# Designing an antibody Fv against bacteriophage lambda head decoration protein D

The target is bacteriophage lambda head decoration protein D: MSELSKSLGTMEYDGLIADINPKLVVSGGTLRKLGAAGTIKRGTILAKSGGTAGDNKLVALGTAASGDTETLTAYAILCDDVEVGTTDDVTVPVYLAGCFNLNKCVTINDHTITEAEKDALRNGGIFFKAAAPAL

The starting Fv, with each chain numbered sequentially, is: VH: EVQLVQSGAEVKKPGSSVKVSCKASGGIFGEYQYSWVRQAPGQGLEWMGVIIPSADITNYAQKFQGRVTITADESTSTAYMELSSLRSEDTAVYYCARRPLIETENTDIYWGQGTLVTVSS VL: NFMLTQPHSVSESPGKTVTISCTRSSGSIGGSNVQWYQQRPGSAPTTVIYENTKRNSGVPDRFSGSIDSSSNSASLTISGLKTEDEADYYCQSSEPFSGARVFGGGTKLTVL

A model of the two together, with the target as the first chain:
């Protein structure tokens, strides 16, 4: 009883988590170091680097791929604000599965989240609750 | 149809403040970010700041830090820009622009009609 | 902070192709999305290109955007130039994490 209450209470503060089902899955992920130090905000959608130039690390969605041979695939959602410098990658908790409010998620570089990116997240277990229409 | 309708022209004295509104229609207000951009007479476009209402994020150009406040009211689908301590060089047309956070039916970037603010003594 | 440098003006004849450049002074041009805006005299800007290469609805496919990493620049290319394309054109980019947005100085396109 009380353990569930704490979890739901945390979820209610910022509205990122939209539903208790499907259950949250949290794992570790490695955020790639940046070209200039910055803070990556909780709720940032993270892409995983693949392809022949890929390094299997996570970057904020909206990061440009390195040339034609890096593939960035929407993969996870950042659990907490993280400061990332220029010298070291950072291992951080990320959501791999759950139900989230898409309008509470964050990207960088004026990136608009695409249907393909939503599909990639859904294939990994990240679902989005539909937003209500504006009145 | 998507529209960004801004409040009317204003004439202000130096040292006062102005608050410009931008009422959005079409789409879900929280699925967008709203930027404010100004254009002095005969000049180019100058970014002032942005609000992402759903994430409670604002960001201001360094030039306007401390003088500009950008807010939003989701219940009225309206973004606001307030500029304080007005000077003659703040005379400009002020635009709002809407950019989608997510790919939807309305993925286009739209601009308001502009609001002329004249600062004169 | 960075600057985006555009030529002050370009001109070309109807039916021809024009390219407007947008060079970034620091940081990679490809590290942030580039938008292009059109502004006719006395009018609000309208969006032509977003996210480097994507056209807004209703923008003819003769407008295209591109990125060149080697020159650290973006380009707007208008083929089949029409007299109605005569306008000011602005590029815009950003700092990835601080979120600061920067406009180029603008380019006046004249169609002779």
């Amino acid at each position: 009883m009380s353990e569930l209450s704490k979890s739901l209470g945390t979820m209610e503060y910022d509205g990122l988590i939209a539903d208790i089902n499907p259950k949250l899955v949290v794992s570790g992920g490695t955020l790639r170091k940046l070209g200039a130090a910055g803070t990556i905000k909780r709720g940032t959608i993270l892409a995983k680097s693949g392809g022949t130039a890929g390094d299997n690390k996570l970057v904020a969605l909206g990061t440009a791929a390195s040339g034609d041979t890096e593939t960035l695939t929407a993969y996870a959602i950042l659990c907490d604000d993280v400061e990332v410098g220029t010298t070291d990658d950072v291992t951080v908790p990320v959501y791999l599965a759950g139900c989230f409010n898409l309008n509470k998620c964050v990207t960088i570089n004026d990136h608009t989240i695409t249907e393909a990116e939503k599909d990639a997240l859904r294939n990994g277990g990240i679902f989005f609750k539909a937003a209500a229409p504006a009145l | 149809e998507v529209q960004l309708v801004q409040s009317g022209a204003e004439v202000k004295k130096p040292g006062s403040s102005v608050k410009v509104s931008c009422k959005a229609s079409g789409g879900i207000f929280g699925e967008y970010q709203y930027s404010w951009v100004r254009q002095a007479p005969g000049q180019g476009l100058e970014w002032m700041g942005v609000i992402i209402p759903s994430a409670d994020i604002t960001n201001y150009a360094q030039k306007f830090q401390g003088r500009v406040t950008i807010t939003a009211d989701e219940s009225t689908s309206t973004a606001y820009m307030e500029l304080s301590s007005l000077r003659s060089e703040d005379t400009a047309v002020y635009y709002c622009a809407r950019r989608p956070l997510i790919e939807t039916e309305n993925t286009d970037i739209y601009w308001g009609q502009g609001t002329l603010v004249t600062v004169s003594s | 902070n960075f600057m985006l440098t555009q030529p002050h003006s370009v001109s070309e004849s109807p039916g021809k192709t024009v390219t407007i450049s947008c060079t970034r002074s620091s940081g990679s041009i490809g590290g942030s999305n580039v938008q292009w805006y059109q502004q006719r005299p006395g009018s609000a800007p309208t969006t032509v290109i977003y996210e480097n290469t994507k056209r807004n609805s209703g923008v003819p496919d003769r407008f295209s955007g591109s990125i060149d990493s080697s020159s650290n620049s973006a380009s707007l290319t208008i083929s089949g130039l029409k007299t109605e394309d005569e306008a000011d054109y602005y590029c815009q980019s950003s700092e990835p994490f601080s979120g600061a947005r920067v406009f180029g100085g603008g380019t006046k396109l004249t169609v002779l």

Every structure and effect described here comes from a computer prediction, and none has been confirmed by experiment.

## 1. What does glycine do in place of heavy-chain Glu103?

Glu103, in CDR-H3, pairs its backbone with target Ile113, rests against Thr114 and hydrogen-bonds to the backbone of Glu115. With glycine, predicted affinity is lower, so the starting design remains the baseline. No reliable binding arrangement emerges. Glycine probably gives up the side-chain contacts while loosening the paired backbone.

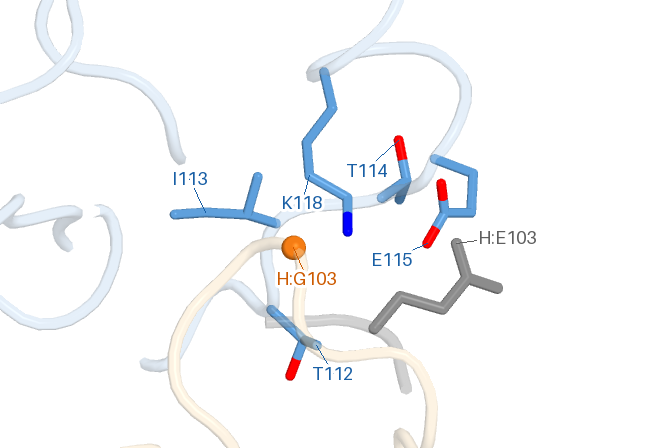
Glycine (orange) in place of heavy-chain Glu103 (gray), overlaid on the baseline pose, with target Ile113, Thr114 and Glu115 (blue). Only one of the repeated predictions is pictured each time, with dashes for its possible hydrogen bonds; the text follows the consensus of the predictions, so the two can differ.

## 2. How does aspartate fare in place of heavy-chain Ile102?

This CDR-H3 isoleucine lies against target Leu102. Computed binding goes down, and the baseline stays. The variant's placement is uncertain, but a charged carboxylate is plausibly a poor partner for a hydrophobic leucine.

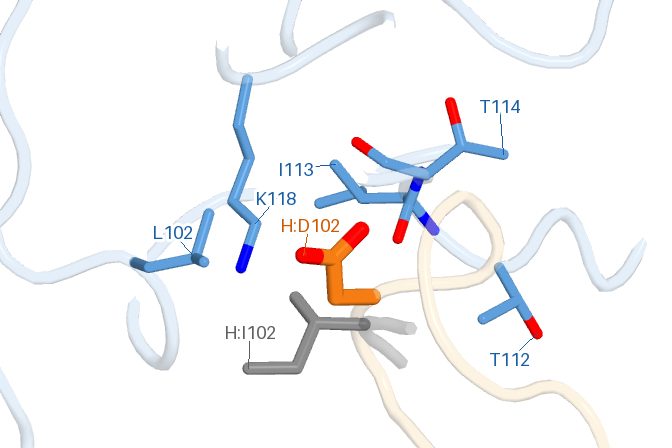
Aspartate in place of heavy-chain Ile102, overlaid on the baseline pose, with target Leu102 and Lys118.

## 3. What happens with asparagine in place of heavy-chain Arg99?

Arg99, also in CDR-H3, leans on target Asp110 and hydrogen-bonds to its backbone. The change is disfavored by the calculation and is dropped. The prediction finds no convincing fit, perhaps because asparagine lacks both arginine's reach and its positive charge beside an acidic residue.

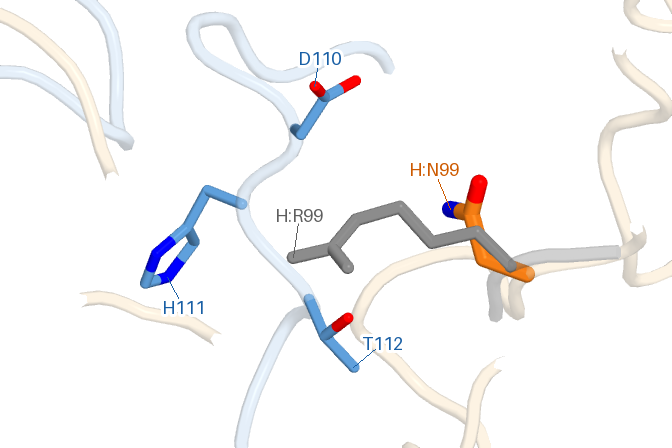
Asparagine in place of heavy-chain Arg99, overlaid on the baseline pose, with target Asp110, His111 and Thr112.

## 4. What does arginine do in place of heavy-chain Glu31?

Glu31, in CDR-H1, only grazes target Ala131. Predicted affinity increases greatly, and this design becomes the baseline.

Arg31 brushes target Asn103, Ala130, Ala132 and Leu135, while heavy-chain Arg99 gains a salt bridge to target Asp110 and a hydrogen bond to Thr112. A positive side chain may suit the target's C-terminal end better than a negative one, though such light contacts hardly explain so large a gain.

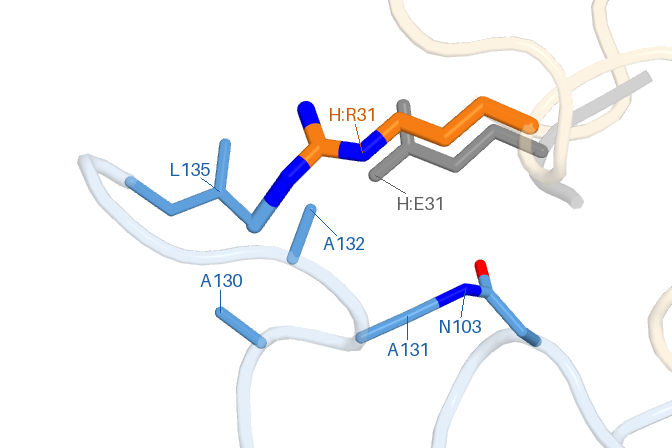
Arginine in place of heavy-chain Glu31, with target Asn103, Ala130, Ala131, Ala132 and Leu135.

## 5. How does tyrosine fare in place of heavy-chain Glu103?

In the baseline, Glu103 still contacts target Ile113, Thr114 and the Glu115 backbone. The tyrosine variant is expected to be a much weaker binder and is set aside. Its contacts cannot be assigned with confidence. Taken with glycine, this suggests that the site prefers a slender side chain able to accept a hydrogen bond from the target's backbone.

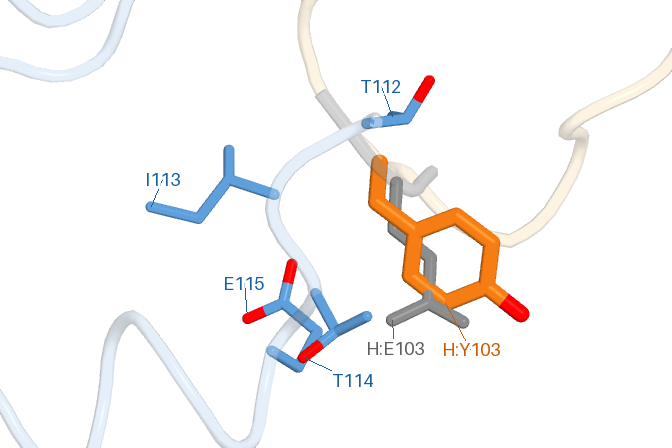
Tyrosine in place of heavy-chain Glu103, with target Thr112, Ile113, Thr114 and Glu115.

## 6. What happens with aspartate in place of light-chain Ser94?

Ser94, in CDR-L3, makes only faint contact with target Asn109. Computed binding goes down sharply, so serine stays. No dependable complex is predicted. One possible cause is repulsion between the added negative charge and nearby target Asp110.

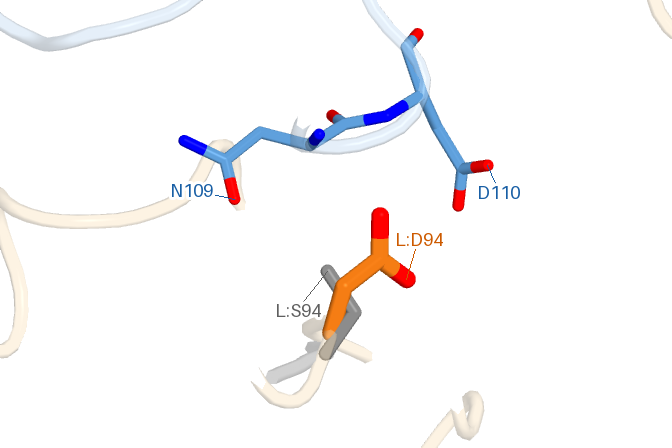
Aspartate in place of light-chain Ser94, overlaid on the baseline pose, with target Asn109 and Asp110.

## 7. What is the effect of glutamine in place of heavy-chain Asp56?

Asp56, in CDR-H2, has no consistent contact with the target. Predicted affinity is about the same, and the baseline is retained. Glutamine finds no lasting partner either, which probably explains the indifference, although light-chain Asn33 stops resting against target Asn109.

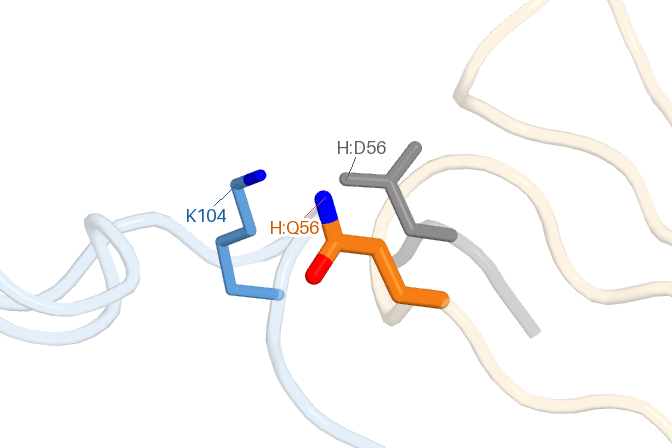
Glutamine in place of heavy-chain Asp56, with target Lys104.

## 8. How does asparagine fare in place of light-chain Ser94?

The baseline serine just reaches target Asn109. With asparagine, predicted affinity is higher, and the change is carried forward.

Asn94 both hydrogen-bonds to target Asn109 and fits against it. Its amide likely supplies a polar partner without the charge of the similarly sized aspartate. The gain comes even though heavy-chain Arg99 loses its salt bridge to target Asp110 and its hydrogen bond to Thr112.

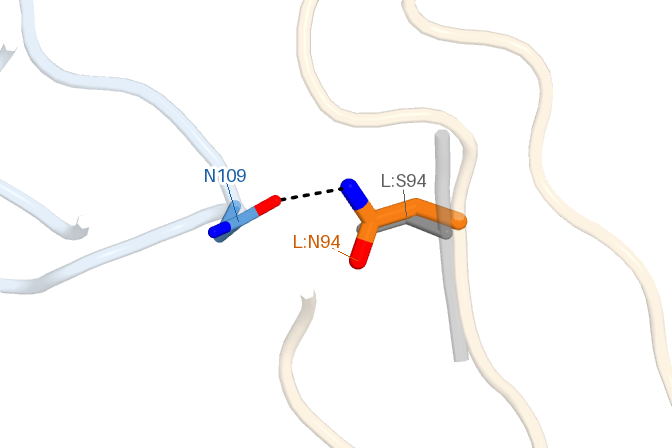
Asparagine in place of light-chain Ser94, with target Asn109.

## 9. What does histidine do in place of light-chain Pro96?

Pro96, in CDR-L3, lightly touches target Ile108 and Asn109. Histidine is strongly disfavored by the calculation, so proline stays. The variant has no well-defined position on the target. Proline's sparse contacts do not explain the loss, but its rigid ring may shape the loop that presents light-chain Phe97 to target Leu34, Ile40, Ala60 and Ile108.

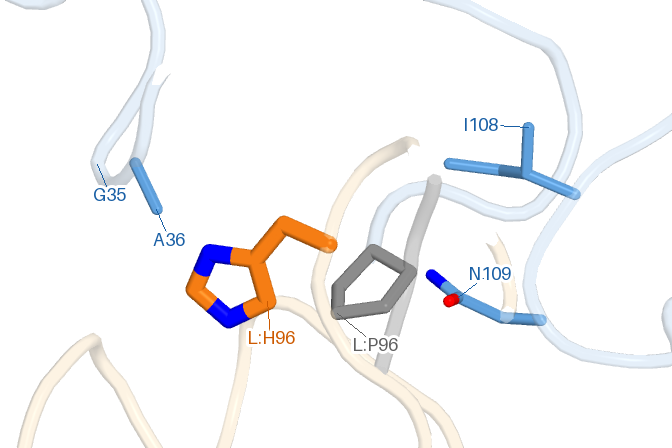
Histidine in place of light-chain Pro96, with target Gly35, Ala36, Ile108 and Asn109.

## 10. What does asparagine in place of heavy-chain Arg99 do to the current baseline?

With heavy-chain Arg31 and light-chain Asn94 present, Arg99 lies against target Asp110 and bonds to its backbone. Predicted affinity decreases steeply, and arginine is kept. As in trial 3, no trustworthy arrangement appears, suggesting that the adopted changes cannot make up for arginine's length and charge.

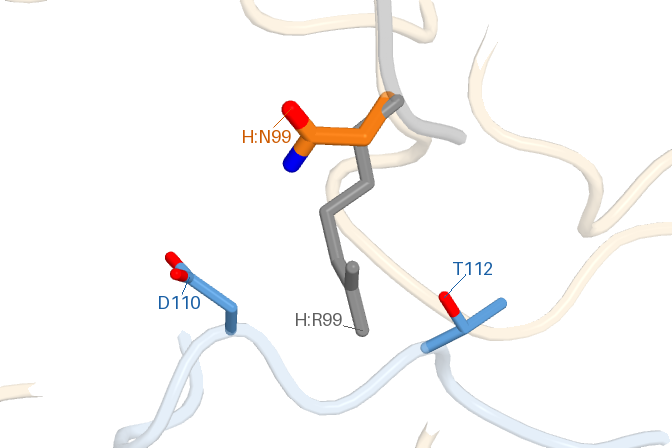
Asparagine in place of heavy-chain Arg99, overlaid on the baseline pose, with target Asp110 and Thr112.

## 11. What happens with threonine in place of light-chain Asn94?

Asn94 hydrogen-bonds to target Asn109 and sits closely against it. The threonine variant is expected to be a weaker binder and is not adopted. It keeps a hydrogen bond to that residue but loses the packing, so the shorter, branched side chain seems to fill the space less well.

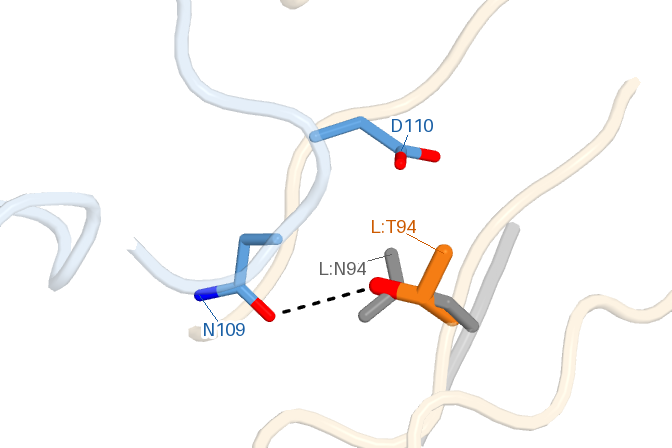
Threonine in place of light-chain Asn94, with target Asn109 and Asp110.

## 12. What is the effect of arginine in place of light-chain Glu51?

Glu51, in CDR-L2, rests on target His111 and hydrogen-bonds both to it and to the Thr112 backbone. Predicted affinity is far lower, leaving the baseline as it is. The variant cannot be placed reliably. Arginine is a bulkier hydrogen-bond donor and probably cannot serve where glutamate acts as an acceptor.

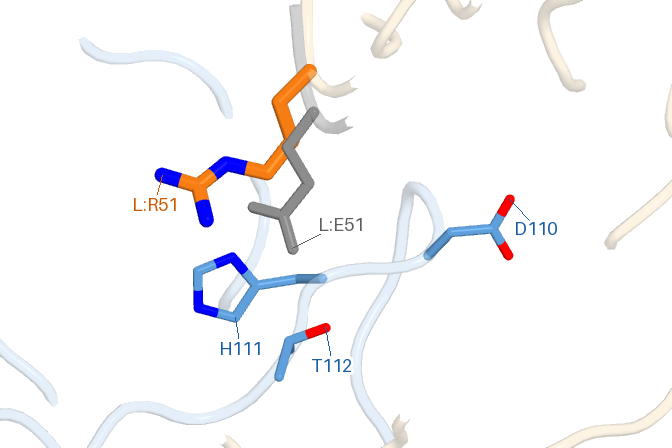
Arginine in place of light-chain Glu51, with target Asp110, His111 and Thr112.

## 13. How does asparagine fare in place of heavy-chain Asp108?

This CDR-H3 aspartate makes no persistent target contact. Computed binding goes up, and the change joins the baseline.

The asparagine has no regular target partner either. However, heavy-chain Arg99 regains its salt bridge to target Asp110 and hydrogen bond to Thr112, while heavy-chain Pro100 loses its packing against that threonine. The benefit appears indirect: removing a negative charge from the loop may free Arg99 to engage the target.

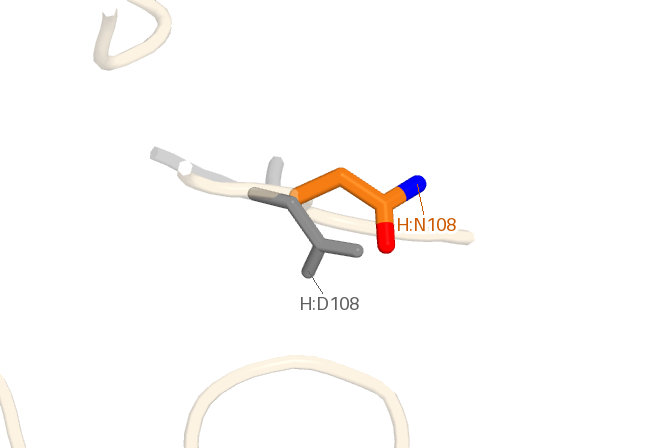
Asparagine in place of heavy-chain Asp108, with no target residue close enough to draw.

## 14. What does valine do in place of heavy-chain Ile102?

Ile102 still sits against target Leu102. Computed binding is essentially unchanged, and isoleucine stays. Valine contacts target Leu102 and Lys118, and heavy-chain Ile57 now meets target Lys41. Together with the aspartate trial, this suggests that hydrophobic character matters more here than exact size.

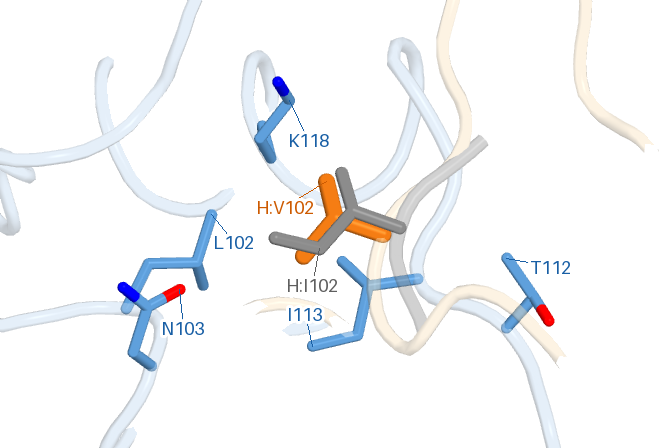
Valine in place of heavy-chain Ile102, with target Leu102, Ile113 and Lys118.

## 15. What happens with leucine in place of light-chain Asn33?

Asn33, in CDR-L1, lies against target Asn109 and hydrogen-bonds to its backbone. Predicted affinity decreases, so asparagine is kept.

Leucine touches target Asn109 and His111 but cannot form that bond. Heavy-chain Arg99 also loses its salt bridge to target Asp110 and its bond to Thr112, while heavy-chain Pro100 settles back against the threonine. The added packing apparently does not repay the lost polar contacts.

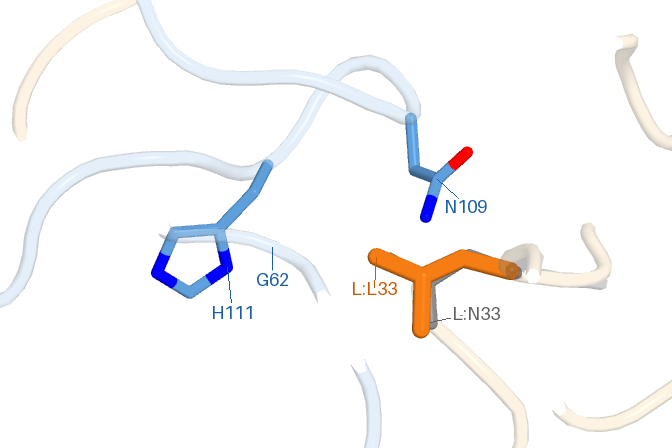
Leucine in place of light-chain Asn33, with target Gly62, Asn109 and His111.

## The final design and what the target wants

The best design carries arginine in place of heavy-chain Glu31, asparagine in place of heavy-chain Asp108 and asparagine in place of light-chain Ser94. Its predicted affinity is far higher than the starting design's, and its interface is modelled with confidence.

Its sequence is: VH: EVQLVQSGAEVKKPGSSVKVSCKASGGIFGRYQYSWVRQAPGQGLEWMGVIIPSADITNYAQKFQGRVTITADESTSTAYMELSSLRSEDTAVYYCARRPLIETENTNIYWGQGTLVTVSS VL: NFMLTQPHSVSESPGKTVTISCTRSSGSIGGSNVQWYQQRPGSAPTTVIYENTKRNSGVPDRFSGSIDSSSNSASLTISGLKTEDEADYYCQSNEPFSGARVFGGGTKLTVL

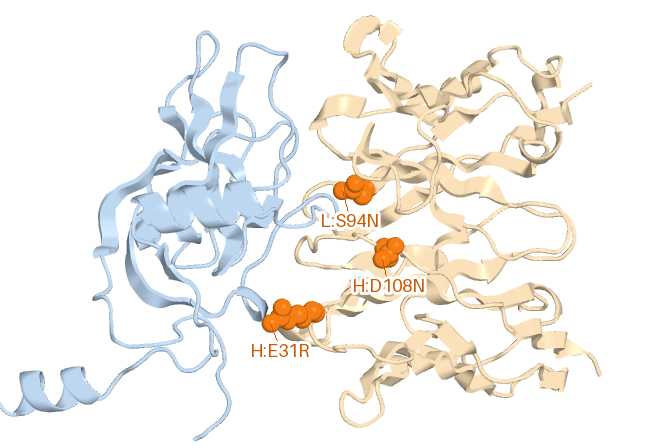
The whole final complex, with the target pale blue, the binder pale orange and side chains that differ from the start as orange spheres.

The predictions favor a binder that meets the target loop from Asn109 to Glu115 with well-matched polar groups. On the heavy chain, that means a long, positive Arg99 beside target Asp110, and Glu103 bonding to the target's backbone. Heavy-chain position 102 is best kept hydrophobic, with isoleucine or valine against target Leu102.

On the light chain, the calculation favors neutral amides at 33 and 94 around target Asn109, glutamate at 51 beside target His111, and proline at 96. Light-chain Phe97 covers a hydrophobic patch, and light-chain Arg101 and heavy-chain Gln33 also engage target Asp110, though no trial tests these residues.

Positions with little direct contact matter too: arginine at heavy-chain 31 and asparagine at heavy-chain 108 are each favored over an acidic residue. Removing negative charge is no general rule, since it makes little difference at heavy-chain 56 and is disfavored in the trials at heavy-chain 103 and light-chain 51. The predictions also argue against aspartate at heavy-chain 102 or light-chain 94, asparagine at heavy-chain 99, histidine at light-chain 96, and trading the hydrogen bond of light-chain Asn33 for hydrophobic contact.